# What a nanobody needs to hold a Patescibacteria lactamase: a walk through one design run

Our target is a lactamase from the Patescibacteria group, and our binder is a nanobody.

Target sequence: MVITYAGGYCFKVSSGDTMLAINPPSQTSEMKVSKFGADVVFISANHKDWDGEETASHGGKEPFVLRGPGAYEIGDVAVEGYPTEGAVGGEIENFKNTIYSVQFDGMHIVLLGALSNAKLPQSARANLDDVDIIFVPIGADTLDAKGSHDLVTTLEPRLVIPYQVGKGDDIKEFLKTAGSTAVKPVEKLTLRAKDLQGNEGEIALLK

Starting nanobody: QVQLQESGGGLVQAGGSLRLSCAASGNTDGIDILGWYRQAPGKEREFVAAILRNGLAAYADSVKGRFTISRDNAKNTVYLQMNSLKPEDTAVYYCASSKQKYWGQGTQVTVSS

This is the structural model for those sequences.
Amino acid sequence: MVITYAGGYCFKVSSGDTMLAINPPSQTSEMKVSKFGADVVFISANHKDWDGEETASHGGKEPFVLRGPGAYEIGDVAVEGYPTEGAVGGEIENFKNTIYSVQFDGMHIVLLGALSNAKLPQSARANLDDVDIIFVPIGADTLDAKGSHDLVTTLEPRLVIPYQVGKGDDIKEFLKTAGSTAVKPVEKLTLRAKDLQGNEGEIALLK
Amino acid sequence: QVQLQESGGGLVQAGGSLRLSCAASGNTDGIDILGWYRQAPGKEREFVAAILRNGLAAYADSVKGRFTISRDNAKNTVYLQMNSLKPEDTAVYYCASSKQKYWGQGTQVTVSS
């Protein structure tokens, strides 16, 4: 599995011939993300900074797009999405954010989108056991460093990938709270499920 | 423009099988995803299955293991093999293209108990 940061709130996750795109920005967003091709796109929120599947449709490749709650299997990707409270466009709104539980490349990946409340719905909690990788929003009206840490402690993921929401340096406070101030950003993560064995809340920063 | 034509609907007993076909015609060069949606009386249209040009298949959980989608790119045709049919599968089945830009007229599937 290879994980890269594409700008804005967008991450690319690939294994073999399968490319996943997480929350690419639309062409109307001020966030600049170079176009790329994906097979599956995850959209957590209906907002120009989160919902630009056209950014992931480059090269004549049209992805399968997940735009909210539901349960799907796309090739070797299994997904369940749950509605949550989210901070979208500077507003906190119920059921306007989708978190995704993803089984891909032998790993359990959790996508929190613009989550604004560390207390997850019970239906989502029932399916968030044995988490390998979690992408965590930090900043603005999403999670703060404390709320992010409470959630991570509850879910016990092996690897944590925080991303900054809004302006500021809220990731710095998250790292300080976790005792992980020496973590340096990398351009990509290349890992297999066995590389995460024994990991407990390890933090990776992507640039 | 693109036209989608469904066929293969009908009446079947519970536990039976049907195979739906959707033939795409017209300017199909830009159509990478074809799929099936269904609508029961008084309910919203719901996703059933889709297949990309490269053969990647997507299913709703409610039909996984019972339904199989396949594609013949040379014929621009998509097939939905429906096995172990239940009365709850009774609906009008629609073929749709990417982003639901193009829709077929639908084919009725009725599953009797």

Everything that follows, structures and outcomes alike, is computed rather than measured: a model predicts each interface, and the changes in binding are read from its scores.

## Step 1: Ala58 to Trp, Ser98 to Lys

Our first baseline is the starting design, and we make two changes to it. One would expect the Ala58 to Trp, Ser98 to Lys variant, compared with the baseline, to bind the target much more weakly. In the baseline, Ala58 in CDR2 rests against the target's Phe64 and Ile74, while Ser98 in CDR3 hydrogen-bonds to the target's Glu62. With both changes in, the model can't settle on a placement. Trp is far larger than Ala, so crowding at 58 is a plausible reason. Lys98 would bring a positive charge towards Glu62, which sounds helpful, yet it doesn't rescue the pair. The baseline stays.

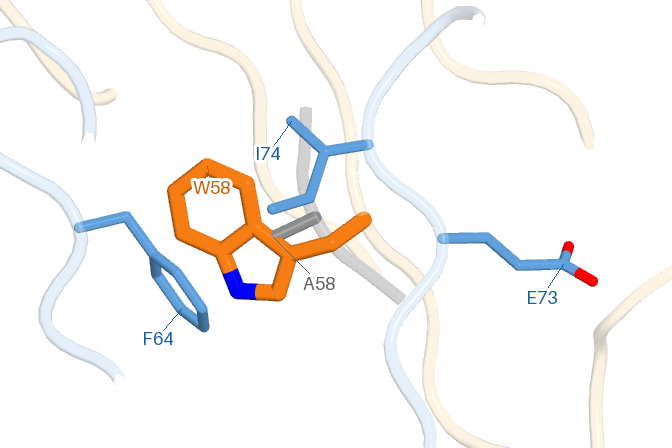
Ala58 to Trp, with the target's Phe64, Glu73 and Ile74; the old side chain is gray, the new one orange and the target's residues blue. Throughout, dashed lines are the polar contacts of just the one model drawn; some don't hold up in repeat predictions, and the text doesn't count them.

## Step 2: Ile33 to Met, Tyr59 to Phe

When Ile33 to Met and Tyr59 to Phe are introduced into the baseline, predicted binding to the target is weakened. Ile33, in CDR1, lies against the target's Glu62. Tyr59, in CDR2, pairs with the target's Glu73, backbone to backbone. The variant gives us no dependable set of contacts to compare. Phe keeps the aromatic ring and loses only the hydroxyl, and the bond at 59 never used the side chain, so the contacts don't tell us why the pair falls short. We keep the baseline.

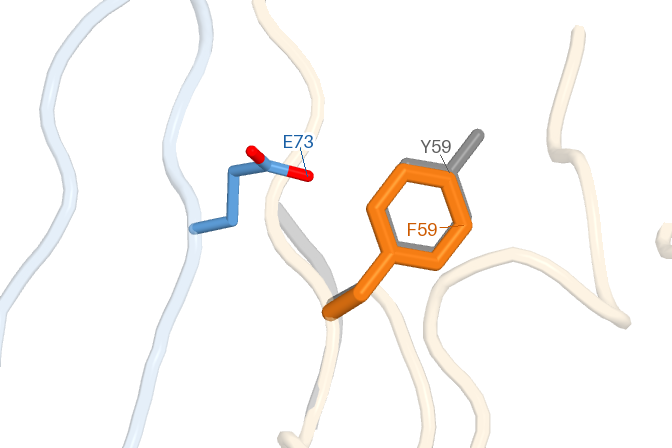
Tyr59 to Phe, with the target's Glu73.

## Step 3: Leu52 to Phe, Tyr59 to Ser

If Leu52 to Phe and Tyr59 to Ser are tested together, the variant should come out behind the baseline, according to the model. Leu52 sits in CDR2 and makes only slight contact with the target's Asp39, Glu62 and Phe64. Tyr59 again offers its backbone to Glu73. The modelled complex loses its definition once both change. Two of the target residues near position 52 are acidic, and a larger greasy ring has no charge to offer them; that may be part of the story, though Ser59 could equally be to blame. The baseline is unchanged.

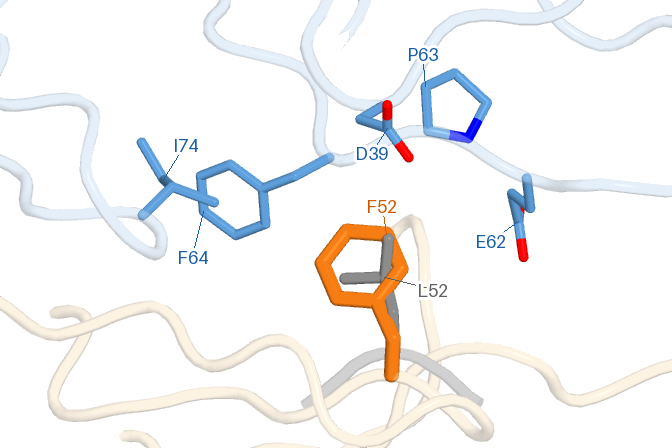
Leu52 to Phe, with the target's Asp39, Glu62, Pro63, Phe64 and Ile74.

## Step 4: Ala58 to Leu, Tyr59 to His

Introduce Ala58 to Leu and Tyr59 to His, and what you get is a large predicted decline in binding. These are neighbours in CDR2. Ala58 is the small residue against Phe64 and Ile74, and Tyr59 holds Glu73 through its backbone. Neither contact can be read reliably in the variant. Leu is greasy, which ought to suit Phe64 and Ile74, but it's bulkier than Ala, so a shortage of room is again a fair inference. We can't separate that from whatever His59 does. We go on with the same baseline.

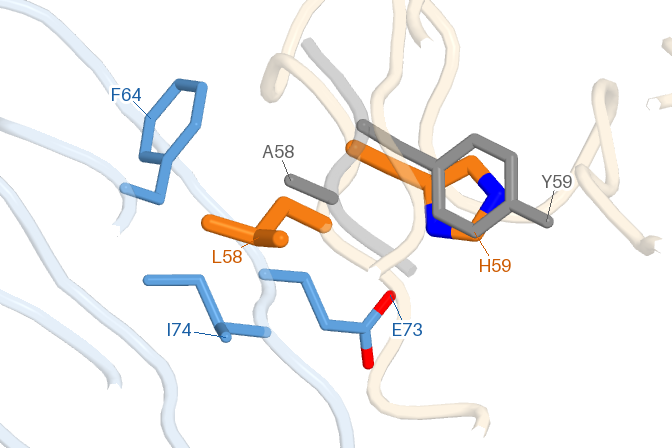
Ala58 to Leu and Tyr59 to His, with the target's Phe64, Glu73 and Ile74.

## Step 5: Gly30 to His, Asp32 to Asn

One would expect the Gly30 to His, Asp32 to Asn variant, compared with the baseline, to bind the target more weakly. Both positions are in CDR1. Gly30 has no lasting contact with the target. Asp32 is busier: its side chain hydrogen-bonds to the backbone of the target's Glu62 and lies against that residue, even though the two carry like charges. In the variant, the model is unsure how the partners sit. Asn removes the negative charge but can still hydrogen-bond, so the contacts leave the result unexplained. The baseline holds.

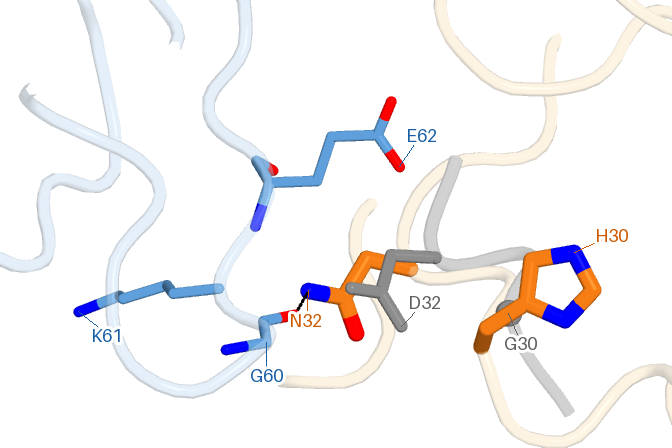
Asp32 to Asn and Gly30 to His, with the target's Gly60, Lys61 and Glu62.

## Step 6: Ala50 to Met, Ala57 to Asp

When Ala50 to Met and Ala57 to Asp are introduced into the baseline, predicted binding to the target is greatly weakened. Ala50, in CDR2, touches the target's Phe64. Ala57, also in CDR2, forms a backbone-to-backbone hydrogen bond with the target's Gly75. The variant has no trustworthy arrangement at the interface. Met is long where Ala was short, and Asp brings charge to a spot where the baseline has none; either could plausibly disturb the fit, and the step doesn't say which. The baseline remains.

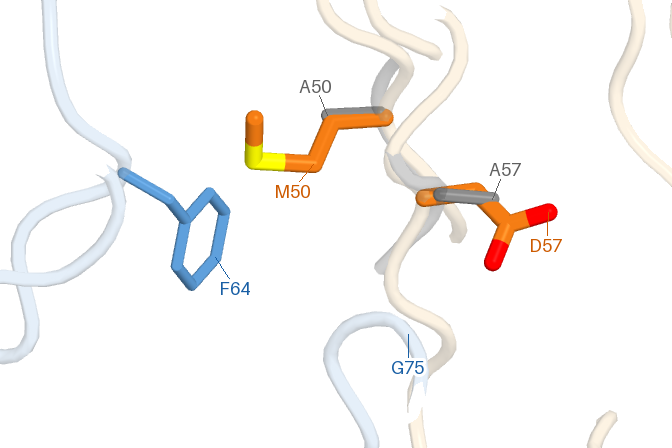
Ala50 to Met and Ala57 to Asp, laid onto the earlier design's pose, with the target's Phe64 and Gly75.

## Step 7: Asp32 to Asn, Arg53 to Lys

If Asp32 to Asn is tested again, now alongside Arg53 to Lys, the variant should come out behind the baseline in the model's ranking. Asp32 is our CDR1 residue bonded to the backbone of Glu62. Arg53, in CDR2, has no steady contact with the target, and Lys keeps its positive charge. The predicted placement is once more too uncertain to read. Asn32 has now appeared in two weaker pairs with different partners, which makes us suspect it without convicting it. Nothing is carried forward.

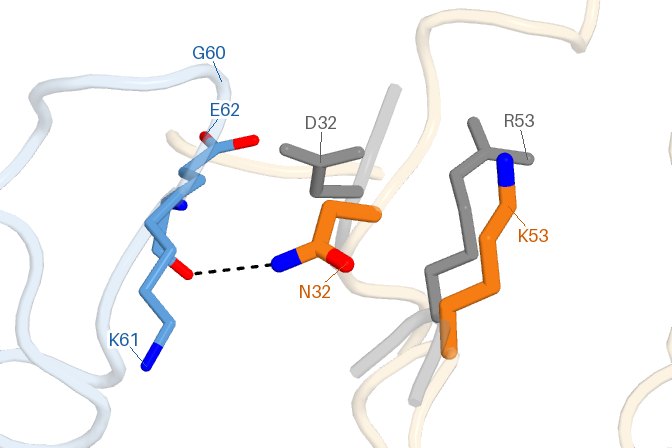
Asp32 to Asn and Arg53 to Lys, with the target's Gly60, Lys61 and Glu62.

## Step 8: Leu56 to Phe, Tyr59 to Arg

Introduce Leu56 to Phe and Tyr59 to Arg, and what you get is a large predicted decline in binding. Leu56, in CDR2, nestles against the target's Ile74 and Gly75; Tyr59 still pairs with Glu73 by backbone. Arg59 would put a positive charge near an acidic residue, which looks attractive on paper. Even so, the model finds no arrangement it trusts. Phe is larger than Leu, so it may fit less well, but the pairing keeps that a guess. We stay with the baseline.

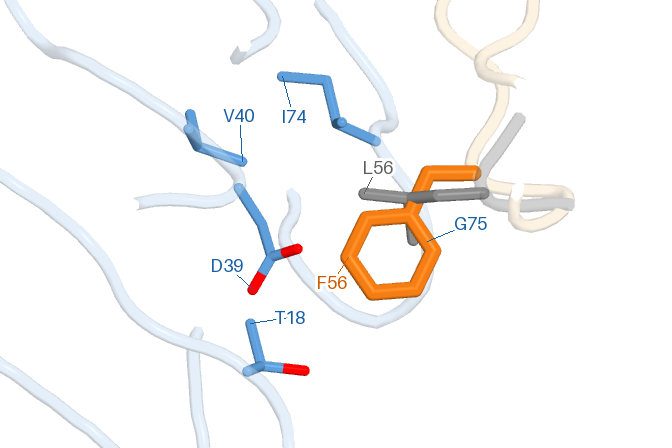
Leu56 to Phe, with the target's Thr18, Asp39, Val40, Ile74 and Gly75.

## Step 9: Leu52 to Arg, Gln100 to Glu

One would expect the Leu52 to Arg, Gln100 to Glu variant, compared with the baseline, to bind the target much more tightly. Leu52 had only glancing contacts. Arg52 forms a salt bridge with the target's Asp39, lies along Lys61, and uses its side chain to hydrogen-bond to the backbone of Glu62. Opposite charges meeting at Asp39 are a likely reason for the gain. Position 100, in CDR3, has no steady contact before or after.

The surroundings shift too. Ile33 gains a hydrogen bond from its own backbone to Glu62 and packing against Phe64; Leu56 also reaches Phe64, while Phe47, in the framework, lets go of it. Both changes carry forward, and this is our new baseline.

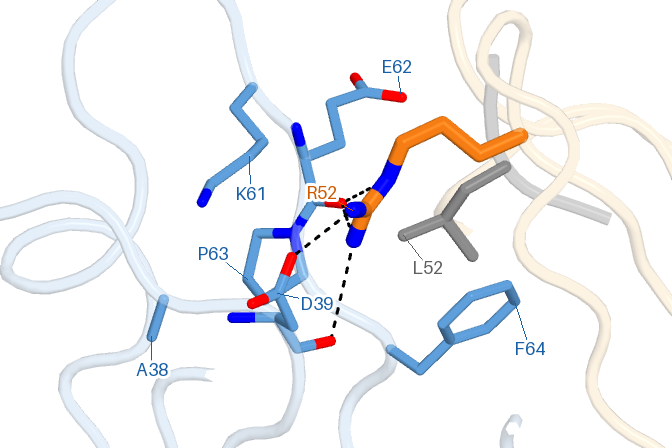
Leu52 to Arg, with the target's Ala38, Asp39, Lys61, Glu62, Pro63 and Phe64.

## Step 10: Asp32 to Ser, Ser98 to Asp

When Asp32 to Ser and Ser98 to Asp are introduced into the baseline, predicted binding to the target is greatly weakened. Both residues serve Glu62: Asp32 bonds to its backbone, and Ser98 hydrogen-bonds to it from CDR3. The variant's interface can't be pinned down. Asp98 would set a negative charge near the negative Glu62, and that repulsion is a reasonable suspect. Ser32, shorter than Asp and uncharged, may matter as well. The baseline from Step 9 stands.

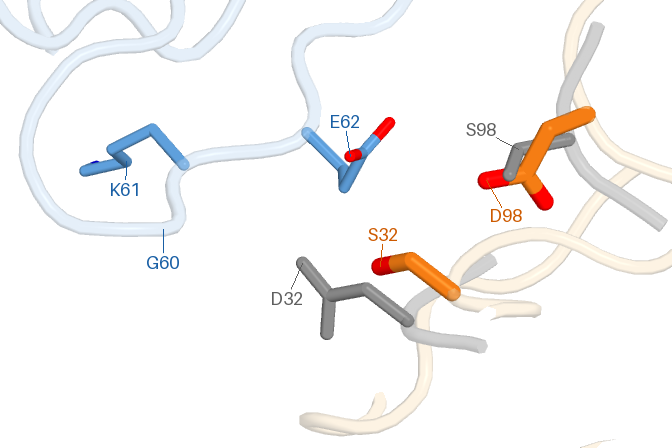
Asp32 to Ser and Ser98 to Asp, with the target's Gly60, Lys61 and Glu62.

## Step 11: Gly30 to Asp, Asn54 to Asp

If Gly30 to Asp and Asn54 to Asp are tested, the variant should come out far ahead of the baseline, by the model's reckoning. The contacts are surprisingly modest. Gly30, in CDR1, merely grazes Glu62, and Asp30 has no steady contact at all. Asn54, in CDR2, has none in this baseline, and Asp54 only brushes the target's Lys61. Opposite charges there could help a little, but so slight a touch doesn't account for a large gain. Arg52 also picks up packing against Phe64. Both changes are kept, giving us a new baseline.

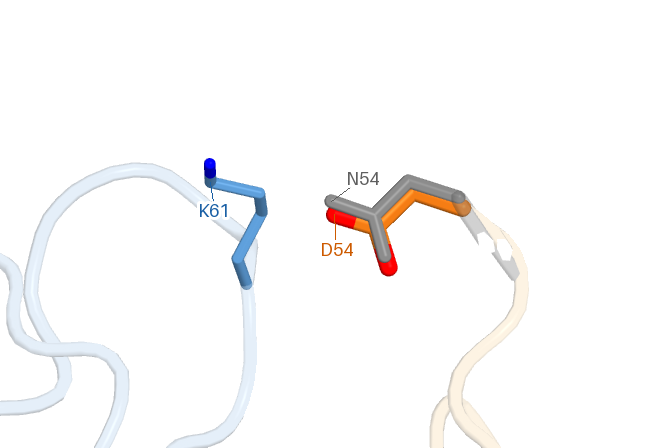
Asn54 to Asp, with the target's Lys61.

## Step 12: Arg52 to Ala, Leu56 to Ala

Introduce Arg52 to Ala and Leu56 to Ala, and what you get is a large predicted decline in binding. In the baseline, Arg52 has its salt bridge with Asp39, its bond to the backbone of Glu62, and packing on Lys61 and Phe64. Leu56 covers Asp39, Phe64 and Ile74. Ala has neither Arg's charge nor the reach of either side chain, and the complex loses its clear placement. Losing both at once plausibly hurts, though we can't divide the blame. The baseline from Step 11 continues.

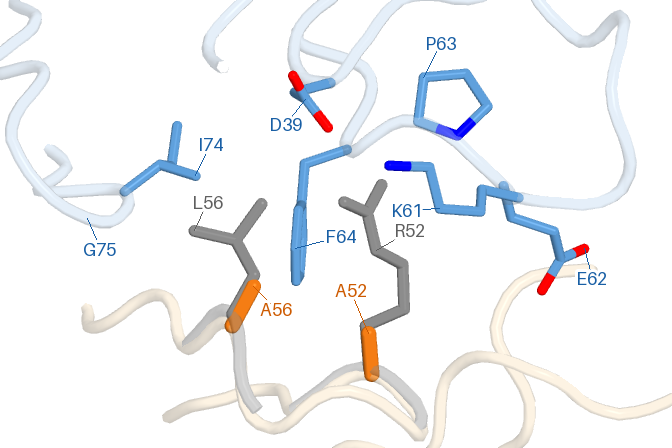
Arg52 to Ala and Leu56 to Ala, laid onto the earlier design's pose, with the target's Asp39, Lys61, Glu62, Pro63, Phe64, Ile74 and Gly75.

## Step 13: Asp32 to Gly, Ala58 to Ser

One would expect the Asp32 to Gly, Ala58 to Ser variant, compared with the baseline, to bind the target much more weakly. Gly32 has no side chain with which to keep the bond to Glu62's backbone, a plausible source of trouble. Ser58 is nearly as small as Ala but polar, facing greasy Phe64 and Ile74. The model can't place this variant firmly, so the two effects stay tangled. The baseline doesn't move.

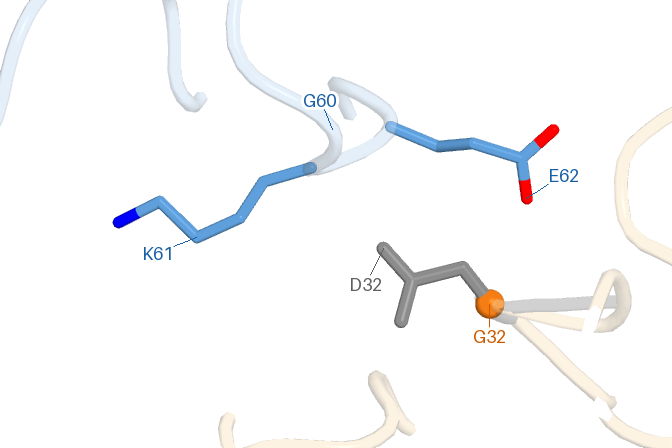
Asp32 to Gly, laid onto the earlier design's pose, with the target's Gly60, Lys61 and Glu62.

## Step 14: Arg52 to His, Leu56 to Tyr

When Arg52 to His and Leu56 to Tyr are introduced into the baseline, predicted binding to the target is greatly weakened. His is shorter than Arg and usually carries much less positive charge, so it's probably a poor stand-in for the partner of Asp39. Tyr56 swaps a compact greasy side chain for a larger ring with a polar end. The predicted interface becomes indistinct, and we can't assign the loss to one change. The baseline is retained.

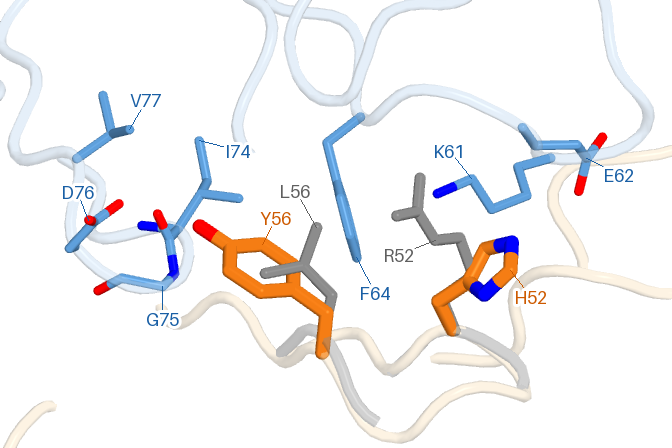
Arg52 to His and Leu56 to Tyr, laid onto the earlier design's pose, with the target's Lys61, Glu62, Phe64, Ile74, Gly75, Asp76 and Val77.

## Step 15: Leu56 to Ile, Ala57 to Gly

If Leu56 to Ile and Ala57 to Gly are tested, the variant should come out behind the baseline, again as a prediction. This time we can read the contacts. Ile56 keeps Phe64 but gives up Asp39 and Ile74, while Gly57 retains the backbone pairing with Gly75. The thinner packing at 56 is the likelier reason, although Gly57 could contribute in ways the contacts don't show. The baseline stays put.

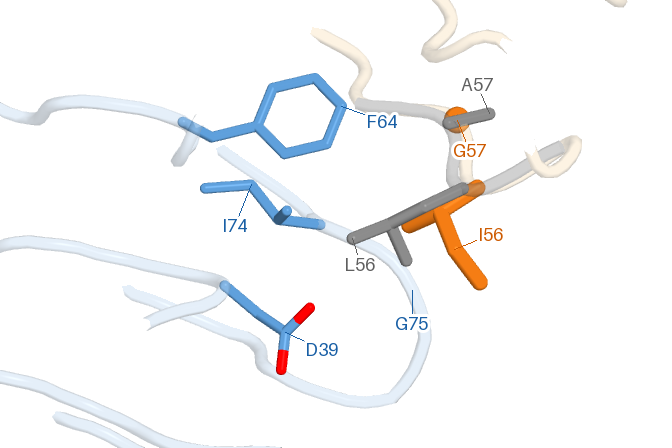
Leu56 to Ile and Ala57 to Gly, with the target's Asp39, Phe64, Ile74 and Gly75.

## Step 16: Leu56 to Trp, Tyr59 to Arg

Introduce Leu56 to Trp and Tyr59 to Arg, and what you get is a predicted decline in binding. Yet the contacts grow. Trp56 covers Asp39, Phe64 and Ile74 as Leu did, and adds Thr18, Val40 and Gly75. Arg59 keeps the backbone pairing with Glu73 and gains a salt bridge to it. Nothing in those contacts explains the loss; more contact simply isn't the same as better predicted binding. The baseline from Step 11 is kept.

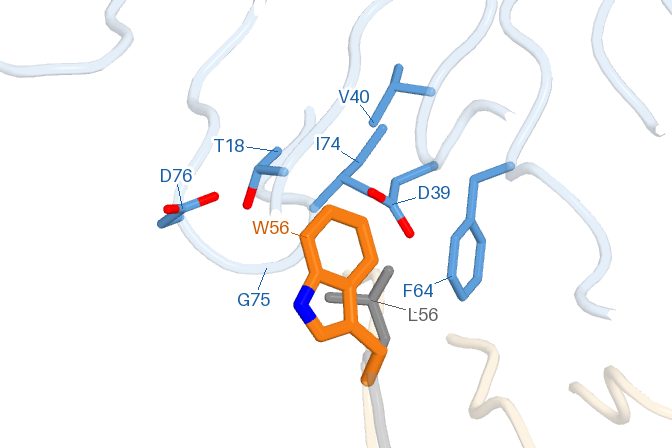
Leu56 to Trp, with the target's Thr18, Asp39, Val40, Phe64, Ile74, Gly75 and Asp76.

## The design we end with

The best design is the one from Step 11. It carries Gly30 to Asp, Leu52 to Arg, Asn54 to Asp and Gln100 to Glu, and its predicted binding is far stronger than the start's.

Final nanobody: QVQLQESGGGLVQAGGSLRLSCAASGNTDDIDILGWYRQAPGKEREFVAAIRRDGLAAYADSVKGRFTISRDNAKNTVYLQMNSLKPEDTAVYYCASSKEKYWGQGTQVTVSS

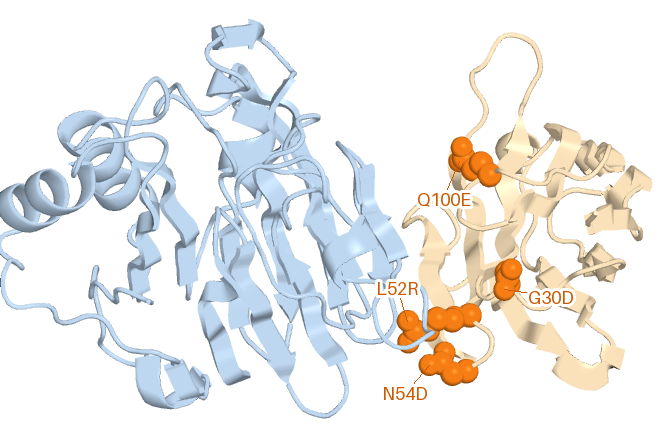
The whole final complex, target pale blue and binder pale orange, with the side chains that differ from the start as orange spheres.

## What this target wants from a binder

The predictions favor a long, positively charged side chain at binder position 52, where Arg meets Asp39 and the backbone of Glu62. Phe, Ala and His there all appear in weaker pairs. At 56 they favor Leu: smaller, larger and differently branched replacements all lose ground, always with a partner change.

At 58, keep Ala, small and nonpolar against Phe64 and Ile74. At 32, keep Asp, whose side chain holds the backbone of Glu62; Asn, Ser and Gly all come out behind in pairs. At 98, Ser is favored beside Glu62, and neither charge tried there helps its pair. Tyr59 is also best left alone, though its backbone contact doesn't explain why.

Acidic residues at 30, 54 and 100 arrive with the gains, but their own contacts are slight or absent, so treat them as promising rather than proven. Above all, avoid bulk at 58, avoid giving up the positive charge at 52, and don't assume that extra contacts mean tighter predicted binding.